Client: The target is a plasmid stabilization protein from Pseudomonadota: MKLSYEFNPIAEIELEQAVEYYESLLPGKGQELLDVAEEAIDFICTHPEASECRRGNIRSKVLLPAHRWHYTIHYRIKGEMILILAFAHQKQQPYYWLSRQ

The starting antibody Fv, with each chain numbered sequentially, is: VH: DVQLQESGPSLVKPSQTLSLTCSVTGDTIALNSWSWIRKFPGNRLEYMGYVSFDGVIGYNPSLKSRISITRDTSKNQYYLDLNSVTTEDTATYYCANSDGEYWGQGTLVTVSA VL: DIVLTQSPATLSVTPGNSVSLSCRASQSIEKYLHWYQQKSHESPRLLIKYASERASGIPSRFRGRGRGTRFRLSINSVETEDFGMYFCQQVYGQNLTFGGGTKLEIK

Here is the predicted structure of the unmutated complex.
């Protein structure tokens, strides 16, 4: 069965800002990113333990296709819920989101 | 209708740099992802690398020390430089969008003394 | 890197018969696999994207299936224009590796 999820508020802002950025480059591009992000979240909620576990109980799902989108969703499983901690561009400093709850 | 055209030398000497240009018409290169691929004698395809629409570059790890992919959005062109070539770099070189929908017709580059 | 293994290396078929080509990945690539056809002296032609979506203009006799590590390309009622090389490519990682190819030839 598919788990529910919540965004950390800062992670939600990160996604919104990324979507707005790509939409400003070309109409429809931001929606394309949003669709890919939603597909990744659906995968996370359906297969919460399939993604690589990097630090403690934090897992990471790269947006696909990886040559086109350079974002990673970092999340934690809390009981039967997914907490999305970051929507991180791969060029940002590693683990900058590590203190989020 | 999107068209890609490879251009550059057909013969390069060992130890030199192989430099190719892909000219794109019918699309804006700043808004898509673009790849280089080569085909060796014997029908083996090798992915070389890409430049994405947000400027991020990815290279085949086996080529990473020798390859450079760049673009010039004002000319609607992107480029391949492959340093220190050997005869094993003889291949047909293709430019393509990274989704594989559009390919150039390919250019044979021979590396020989 | 993600290794793609295509089999068989060569497949002989009489026009009108159907064939199935295999591509196996060294790790899960989910649905992120493309199929290409390449005829002599031509550039690769995209047939199937994301395991099962036919590319624009591709006849319905080409069908892709698979997810994870096992993928197949089916060609129903092979036509004389279908002979040539077939390659799979994974688009999961950042190094978009190709399989070694399957040659489809007339029996």
């Amino acid at each position: 069965m598919k788990l529910s999820y919540e965004f950390n508020p800062i992670a939600e802002i990160e996604l919104e800002q990324a979507v707005e950025y790509y939409e400003s480059l070309l109409p429809g591009k931001g929606q394309e990113l949003l669709d890919v992000a939603e597909e990744a979240i659906d995968f996370i909620c359906t297969h919460p333990e399939a993604s690589e576990c990097r630090r403690g109980n934090i897992r990471s799902k790269v947006l696909l296709p990886a040559h086109r989108w350079h974002y990673t969703i970092h999340y934690r499983i809390k009981g039967e819920m997914i907490l999305i901690l970051a929507f991180a561009h791969q060029k940002q400093q590693p683990y900058y989101w590590l203190s989020r709850q | 209708d999107v068209q890609l055209q490879e251009s550059g030398p057909s013969l390069v000497k060992p130890s030199q740099t192989l430099s190719l240009t892909c000219s794109v018409t019918g699309d804006t290169i700043a808004l898509n992802s673009w790849s280089w691929i080569r085909k060796f004698p014997g029908n083996r395809l090798e992915y070389m690398g890409y430049v994405s629409f947000d400027g991020v570059i990815g290279y085949n790890p086996s080529l990473k020390s020798r390859i450079s992919i760049t673009r010039d959005t004002s000319k609607n062109q992107y480029y391949l430089d492959l340093n220190s070539v050997t005869t094993e770099d003889t291949a047909t070189y293709y430019c393509a969008n990274s989704d594989g929908e559009y390919w150039g017709q390919g250019t044979l580059v021979t590396v020989s003394a | 890197d993600i290794v793609l293994t295509q089999s068989p290396a060569t497949l002989s078929v009489t026009p009108g018969n159907s064939v199935s080509l295999s591509c196996r990945a060294s790790q899960s690539i989910e649905k992120y696999l493309h199929w290409y056809q390449q005829k002599s002296h031509e550039s690769p032609r995209l047939l199937i994207k994301y395991a099962s979506e036919r590319a624009s203009g591709i006849p319905s006799r080409f069908r892709g299936r698979g997810r994870g590590t096992r993928f197949r390309l089916s060609i129903n009622s092979v036509e004389t224009e279908d002979f040539g090389m077939y390659f799979c490519q994974q688009v999961y990682g950042q190094n978009l590796t190709f399989g070694g190819g399957t040659k489809l030839e007339i029996k």

Consultant: Every structure and every effect on binding discussed here is a computed prediction, not a measurement.

Client: The first trial pairs VL Y32→I in CDR-L1 with VL Y92→F in CDR-L3. How does it compare with the start?

Consultant: It is a large predicted loss, so the start remains the reference. Both tyrosines originally rest against target L64, and the mutant has no reliable placement on the target. Losing the ring at VL 32 may remove support for that leucine, but the two mutations cannot be judged separately.

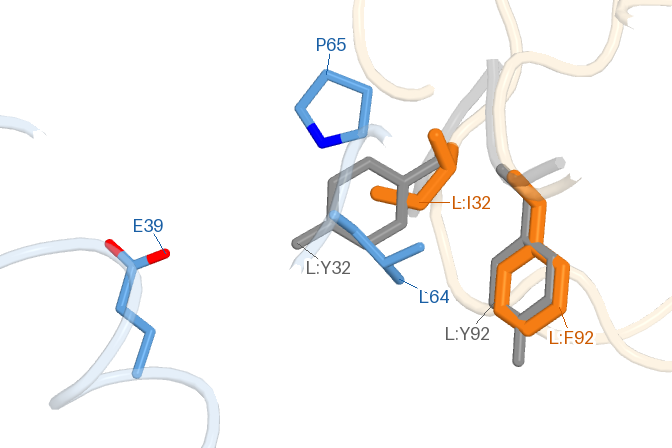
VL Y32→I and VL Y92→F, with old side chains in gray, new ones in orange and target E39, L64 and P65 in blue. In every panel, a dashed line is a polar contact in that particular model; the description keeps to bonds found in a majority of the models.

Client: What about VH F53→I, in CDR-H2?

Consultant: Predicted binding is stronger, and this becomes the reference. The phenylalanine lies against target Y22, K29 and W69; isoleucine keeps Y22 and W69. Nearby, VH S52 gains a hydrogen bond to the backbone of target H67, and the VH D54 backbone gains one to target K91. The smaller hydrophobic side chain probably lets the loop settle more closely.

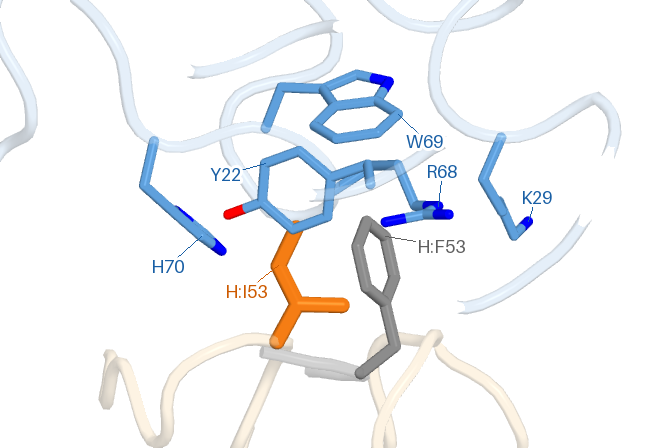
VH F53→I near target Y22, K29, R68, W69 and H70.

Client: And VH G58→A, in the same loop?

Consultant: That is a predicted gain and is carried forward. Neither residue makes a lasting contact with the target, so contacts do not explain it. Alanine allows fewer backbone conformations than glycine and may steady CDR-H2.

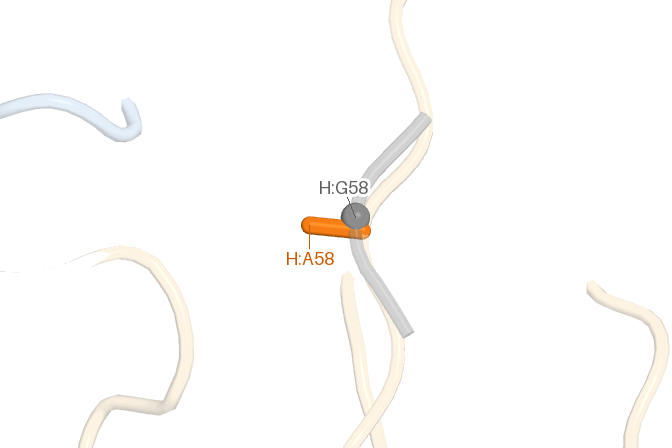
VH G58→A, with no target residue close enough to be drawn.

Client: What does VL Y92→I do?

Consultant: It is predicted to be harmful, so the tyrosine stays. Isoleucine still meets target L64, but the hydrogen bond from VH S52 to the target H67 backbone disappears. A branched side chain in this version of CDR-L3 may shift how the whole Fv sits.

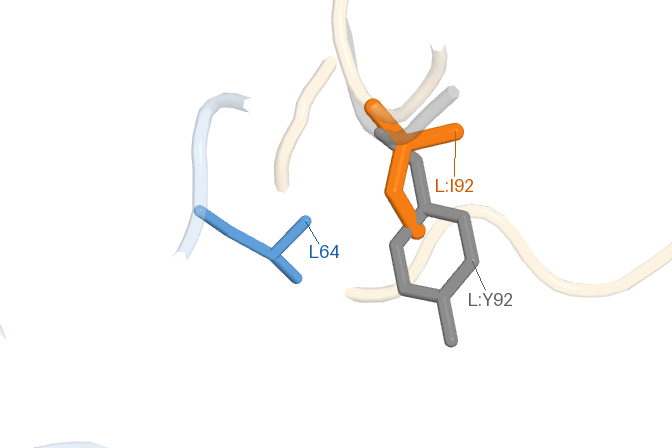
VL Y92→I beside target L64.

Client: How does VH D54→F, in CDR-H2, fare?

Consultant: Predicted binding is far weaker, and the mutation is dropped. The aspartate sits against target Y22 and hydrogen-bonds to both Y22 and H89, while its backbone bonds to target K91. With phenylalanine, no dependable complex emerges. The site looks aromatic, but it seems to need a small partner for its polar groups, and a phenyl ring is bulky and cannot replace those side-chain bonds.

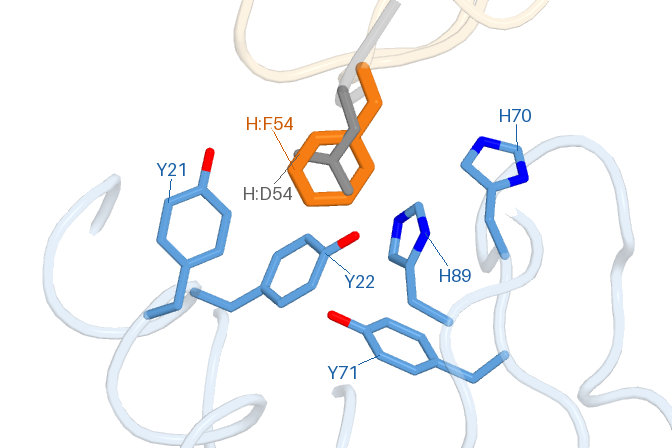
VH D54→F among target Y21, Y22, H70, Y71 and H89.

Client: Suppose VH S33→P in CDR-H1 is combined with VL L96→K in CDR-L3.

Consultant: The pair brings a large predicted loss and is not kept. Both original residues touch target H67, and the serine also hydrogen-bonds to its backbone. The mutant's position on the target is uncertain. Proline removes a hydroxyl and constrains the backbone, while lysine puts a charge where a hydrophobic side chain meets the histidine. Either could be responsible.

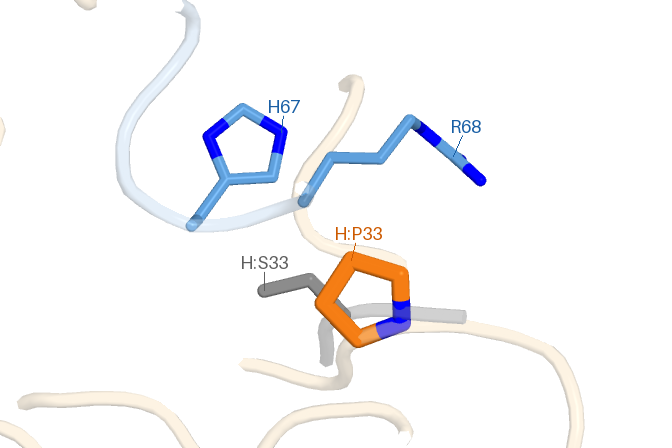
VH S33→P near target H67 and R68.

Client: What happens with VH S98→T, in CDR-H3?

Consultant: Predicted binding is weaker, leaving the reference unchanged. Both side chains contact target H67. CDR-H2 picks up contacts with target L25, H70 and K91, but VH L31 loses target L26 and K29, and VH S33 loses its bond to the target H67 backbone. In this setting, the extra methyl group may displace CDR-H1.

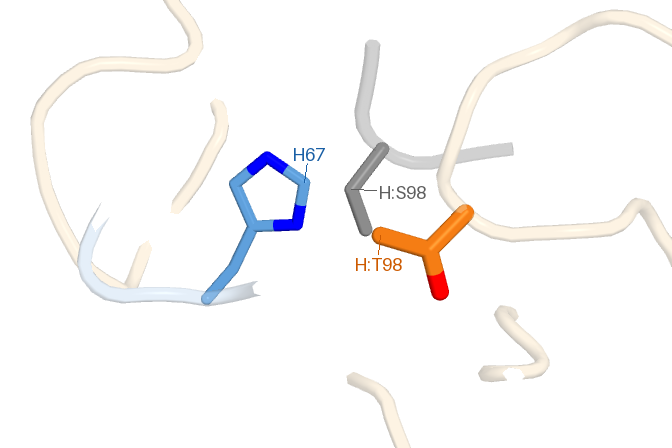
VH S98→T beside target H67.

Client: And VH I53→W?

Consultant: It is a predicted loss, so isoleucine stays. Tryptophan keeps target Y22 but trades W69 for L25. Although VH D54 and VL Q94 gain hydrogen bonds, VH L31 lets go of target L26 and K29, and VH S52 loses its bond to the target H67 backbone. Since isoleucine also outperforms phenylalanine in the predictions, large rings probably crowd this spot.

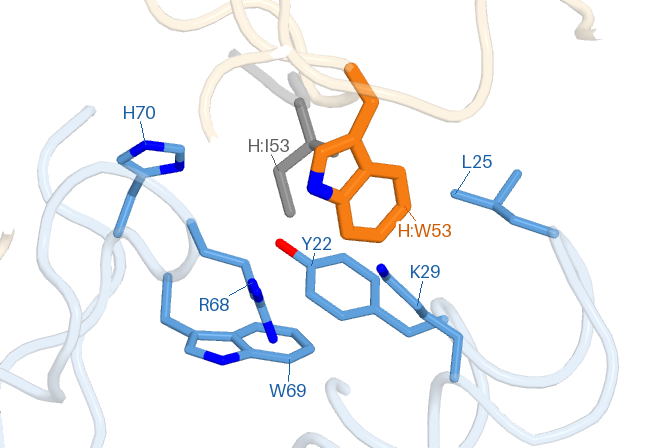
VH I53→W near target Y22, L25, K29, R68, W69 and H70.

Client: What about VH L31→D in CDR-H1 together with VL E30→D in CDR-L1?

Consultant: Together they are predicted to be harmful and are set aside. The leucine touches target L25 and L26, with a backbone hydrogen bond to K29; aspartate retains only L26. The glutamate lies against target F43 and forms a salt bridge with K61, and its shorter replacement holds neither. A charge facing leucines and a carboxylate with too little reach are both plausible causes.

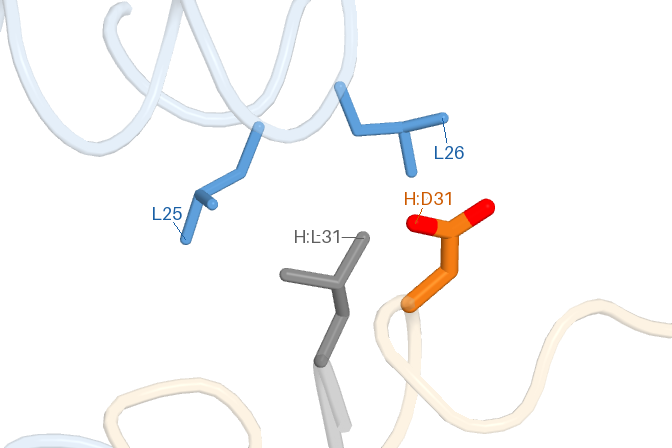
VH L31→D near target L25 and L26.

Client: How do VH D99→S in CDR-H3 and VL Y32→R do together?

Consultant: Predicted binding is much weaker, so neither is retained. In the reference, the aspartate hydrogen-bonds to target H67 and forms a salt bridge with R68, while the tyrosine covers target L64 and P65. No convincing bound arrangement remains. Serine cannot balance the target arginine's charge, and arginine is likely a poor match for the nonpolar patch, though their shares of the loss are unknown.

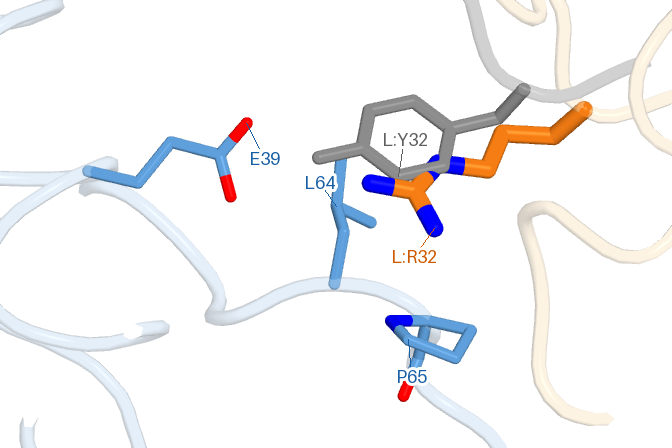
VL Y32→R near target E39, L64 and P65.

Client: And VH Y50→N in CDR-H2 with VL Y92→R?

Consultant: That gives a large predicted loss, and the reference stands. VH Y50 lies against target H67 and bonds to the A66 backbone, whereas asparagine only grazes H67. The new arginine keeps target L64 and adds a backbone hydrogen bond with A66, but brings positive charge close to target K61. Lost aromatic contact, charge repulsion or both could explain the result.

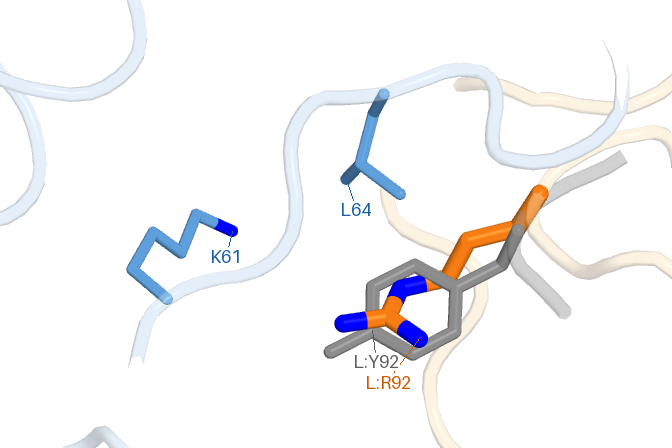
VL Y92→R near target K61 and L64.

Client: What if VL Y92→I comes with its neighbor, VL G93→T?

Consultant: The combination is predicted to be helpful and becomes the reference. VL I92 keeps target L64 and now makes a backbone-to-backbone hydrogen bond with A66. The glycine only brushes target A66, and threonine lightly touches A66 and H67. VH Y50 and D54 gain bonds to target H70, although CDR-H1 gives up contacts.

Because VL Y92→I alone is a predicted loss on the same reference, threonine makes the difference, perhaps by shaping the CDR-L3 backbone. Whether it would help without the isoleucine is untested.

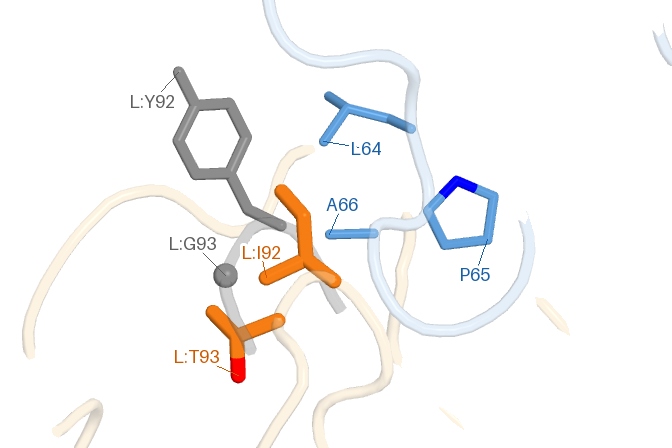
VL Y92→I and VL G93→T near target L64, P65 and A66.

Client: What does VL T93→V do?

Consultant: It produces a predicted loss, so threonine stays. Valine has nearly the same shape and equally faint contact with target A66 and H67. VH D54 gains contacts, but VL Q94 loses its bond to the target A66 backbone and VH I53 leaves target Y22. The threonine hydroxyl may help position the loop, even without a direct bond to the target.

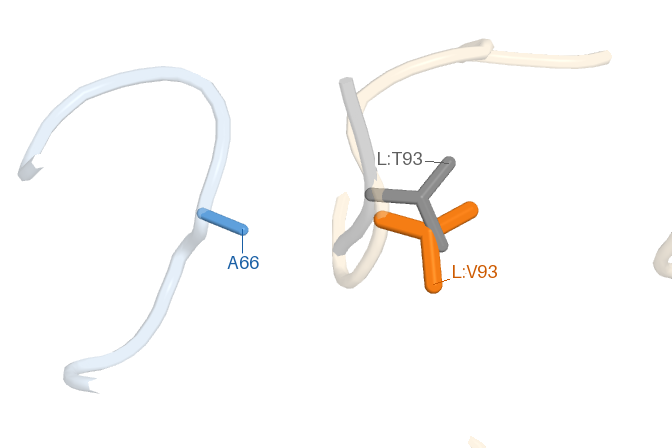
VL T93→V beside target A66.

Client: And VL Y32→F?

Consultant: It is predicted to be harmless, with no clear gain, so the reference keeps tyrosine. Phenylalanine covers target L64 and P65 just as tyrosine does. This suggests that the ring provides the useful contact and the hydroxyl is dispensable.

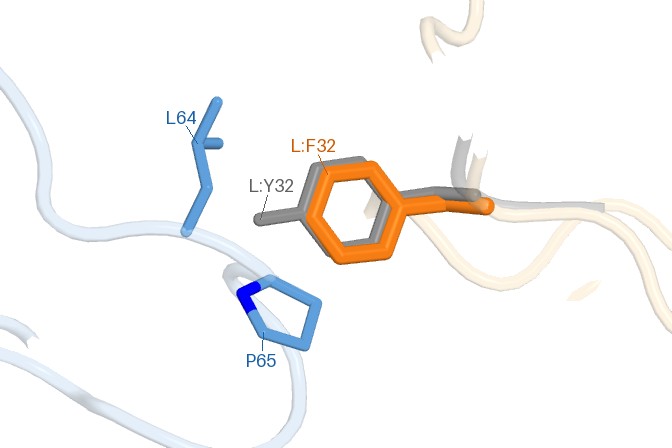
VL Y32→F near target L64 and P65.

Client: How does VH S98→T fare on the current reference?

Consultant: Here predicted binding is stronger, and the mutation is kept. Serine now only skims target H67, while threonine makes a firm contact with it, though VH I53 loses target Y22. The earlier trial of this mutation lacks VL I92 and T93, so those changes may leave a small gap that the methyl group can fill.

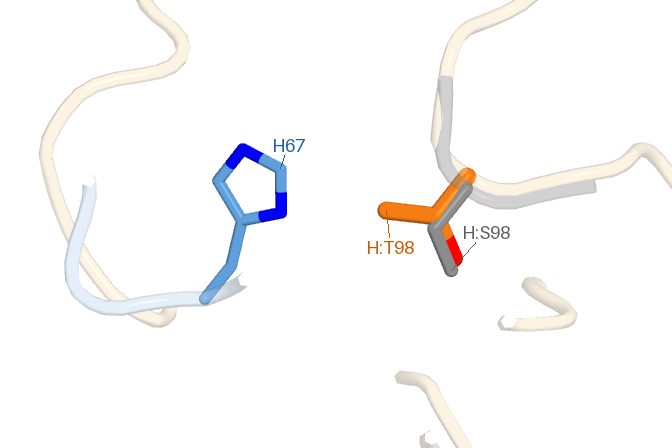
VH S98→T next to target H67.

Client: Which design is best overall?

Consultant: It carries VH F53→I, G58→A and S98→T, plus VL Y92→I and G93→T. Its predicted binding is much stronger than the start's, and its interface is modelled with confidence.

Its sequence is: VH: DVQLQESGPSLVKPSQTLSLTCSVTGDTIALNSWSWIRKFPGNRLEYMGYVSIDGVIAYNPSLKSRISITRDTSKNQYYLDLNSVTTEDTATYYCANTDGEYWGQGTLVTVSA VL: DIVLTQSPATLSVTPGNSVSLSCRASQSIEKYLHWYQQKSHESPRLLIKYASERASGIPSRFRGRGRGTRFRLSINSVETEDFGMYFCQQVITQNLTFGGGTKLEIK

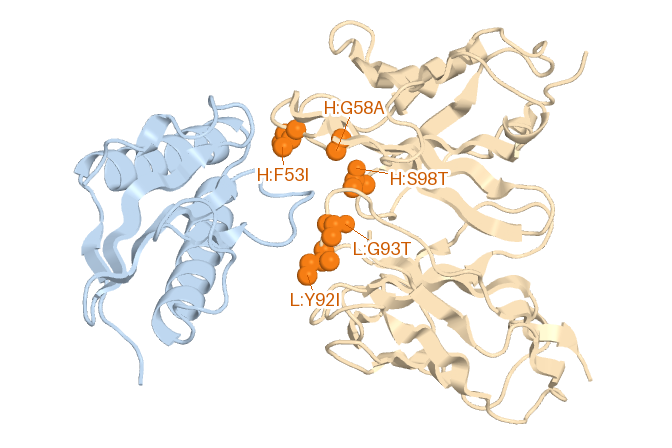
The whole final complex, with the target pale blue, the binder pale orange and side chains that differ from the start as orange spheres.

Client: So what does this target want from a binder?

Consultant: The predictions favor a close grip on the target loop from L64 to H70. VH Y50, VH T98 and VL L96 surround target H67 with aromatic and compact uncharged side chains, and VL V91 adds a backbone hydrogen bond. Target R68 pairs with acidic VH D99 and bonds to VL Y50. Target L64 and P65 suit a ring at VL 32, either tyrosine or phenylalanine. VL I92 covers target L64 and bonds to the A66 backbone, but is favored only alongside VL T93, while polar VL Q94 links target A66 and Q90.

Beside that loop, the predictions favor a small hydrogen-bond acceptor, VH D54, for target Y22, H70 and H89. Modest hydrophobic residues flank it: VH I53 at target L25, VH L31 at target L26, and VH V56 at target H70 and K91. Away from the contacts, alanine is preferred to glycine at VH 58.

They disfavor large rings at VH 53, phenylalanine at VH 54 and valine at VL 93. On the weaker evidence of paired mutations, they also argue against charges facing the target's leucines, positive charge near target K61 or H67, and removing the acid opposite target R68. Finally, VL I92 and VH T98 depend on the residues around them, so each is favored only in the right company.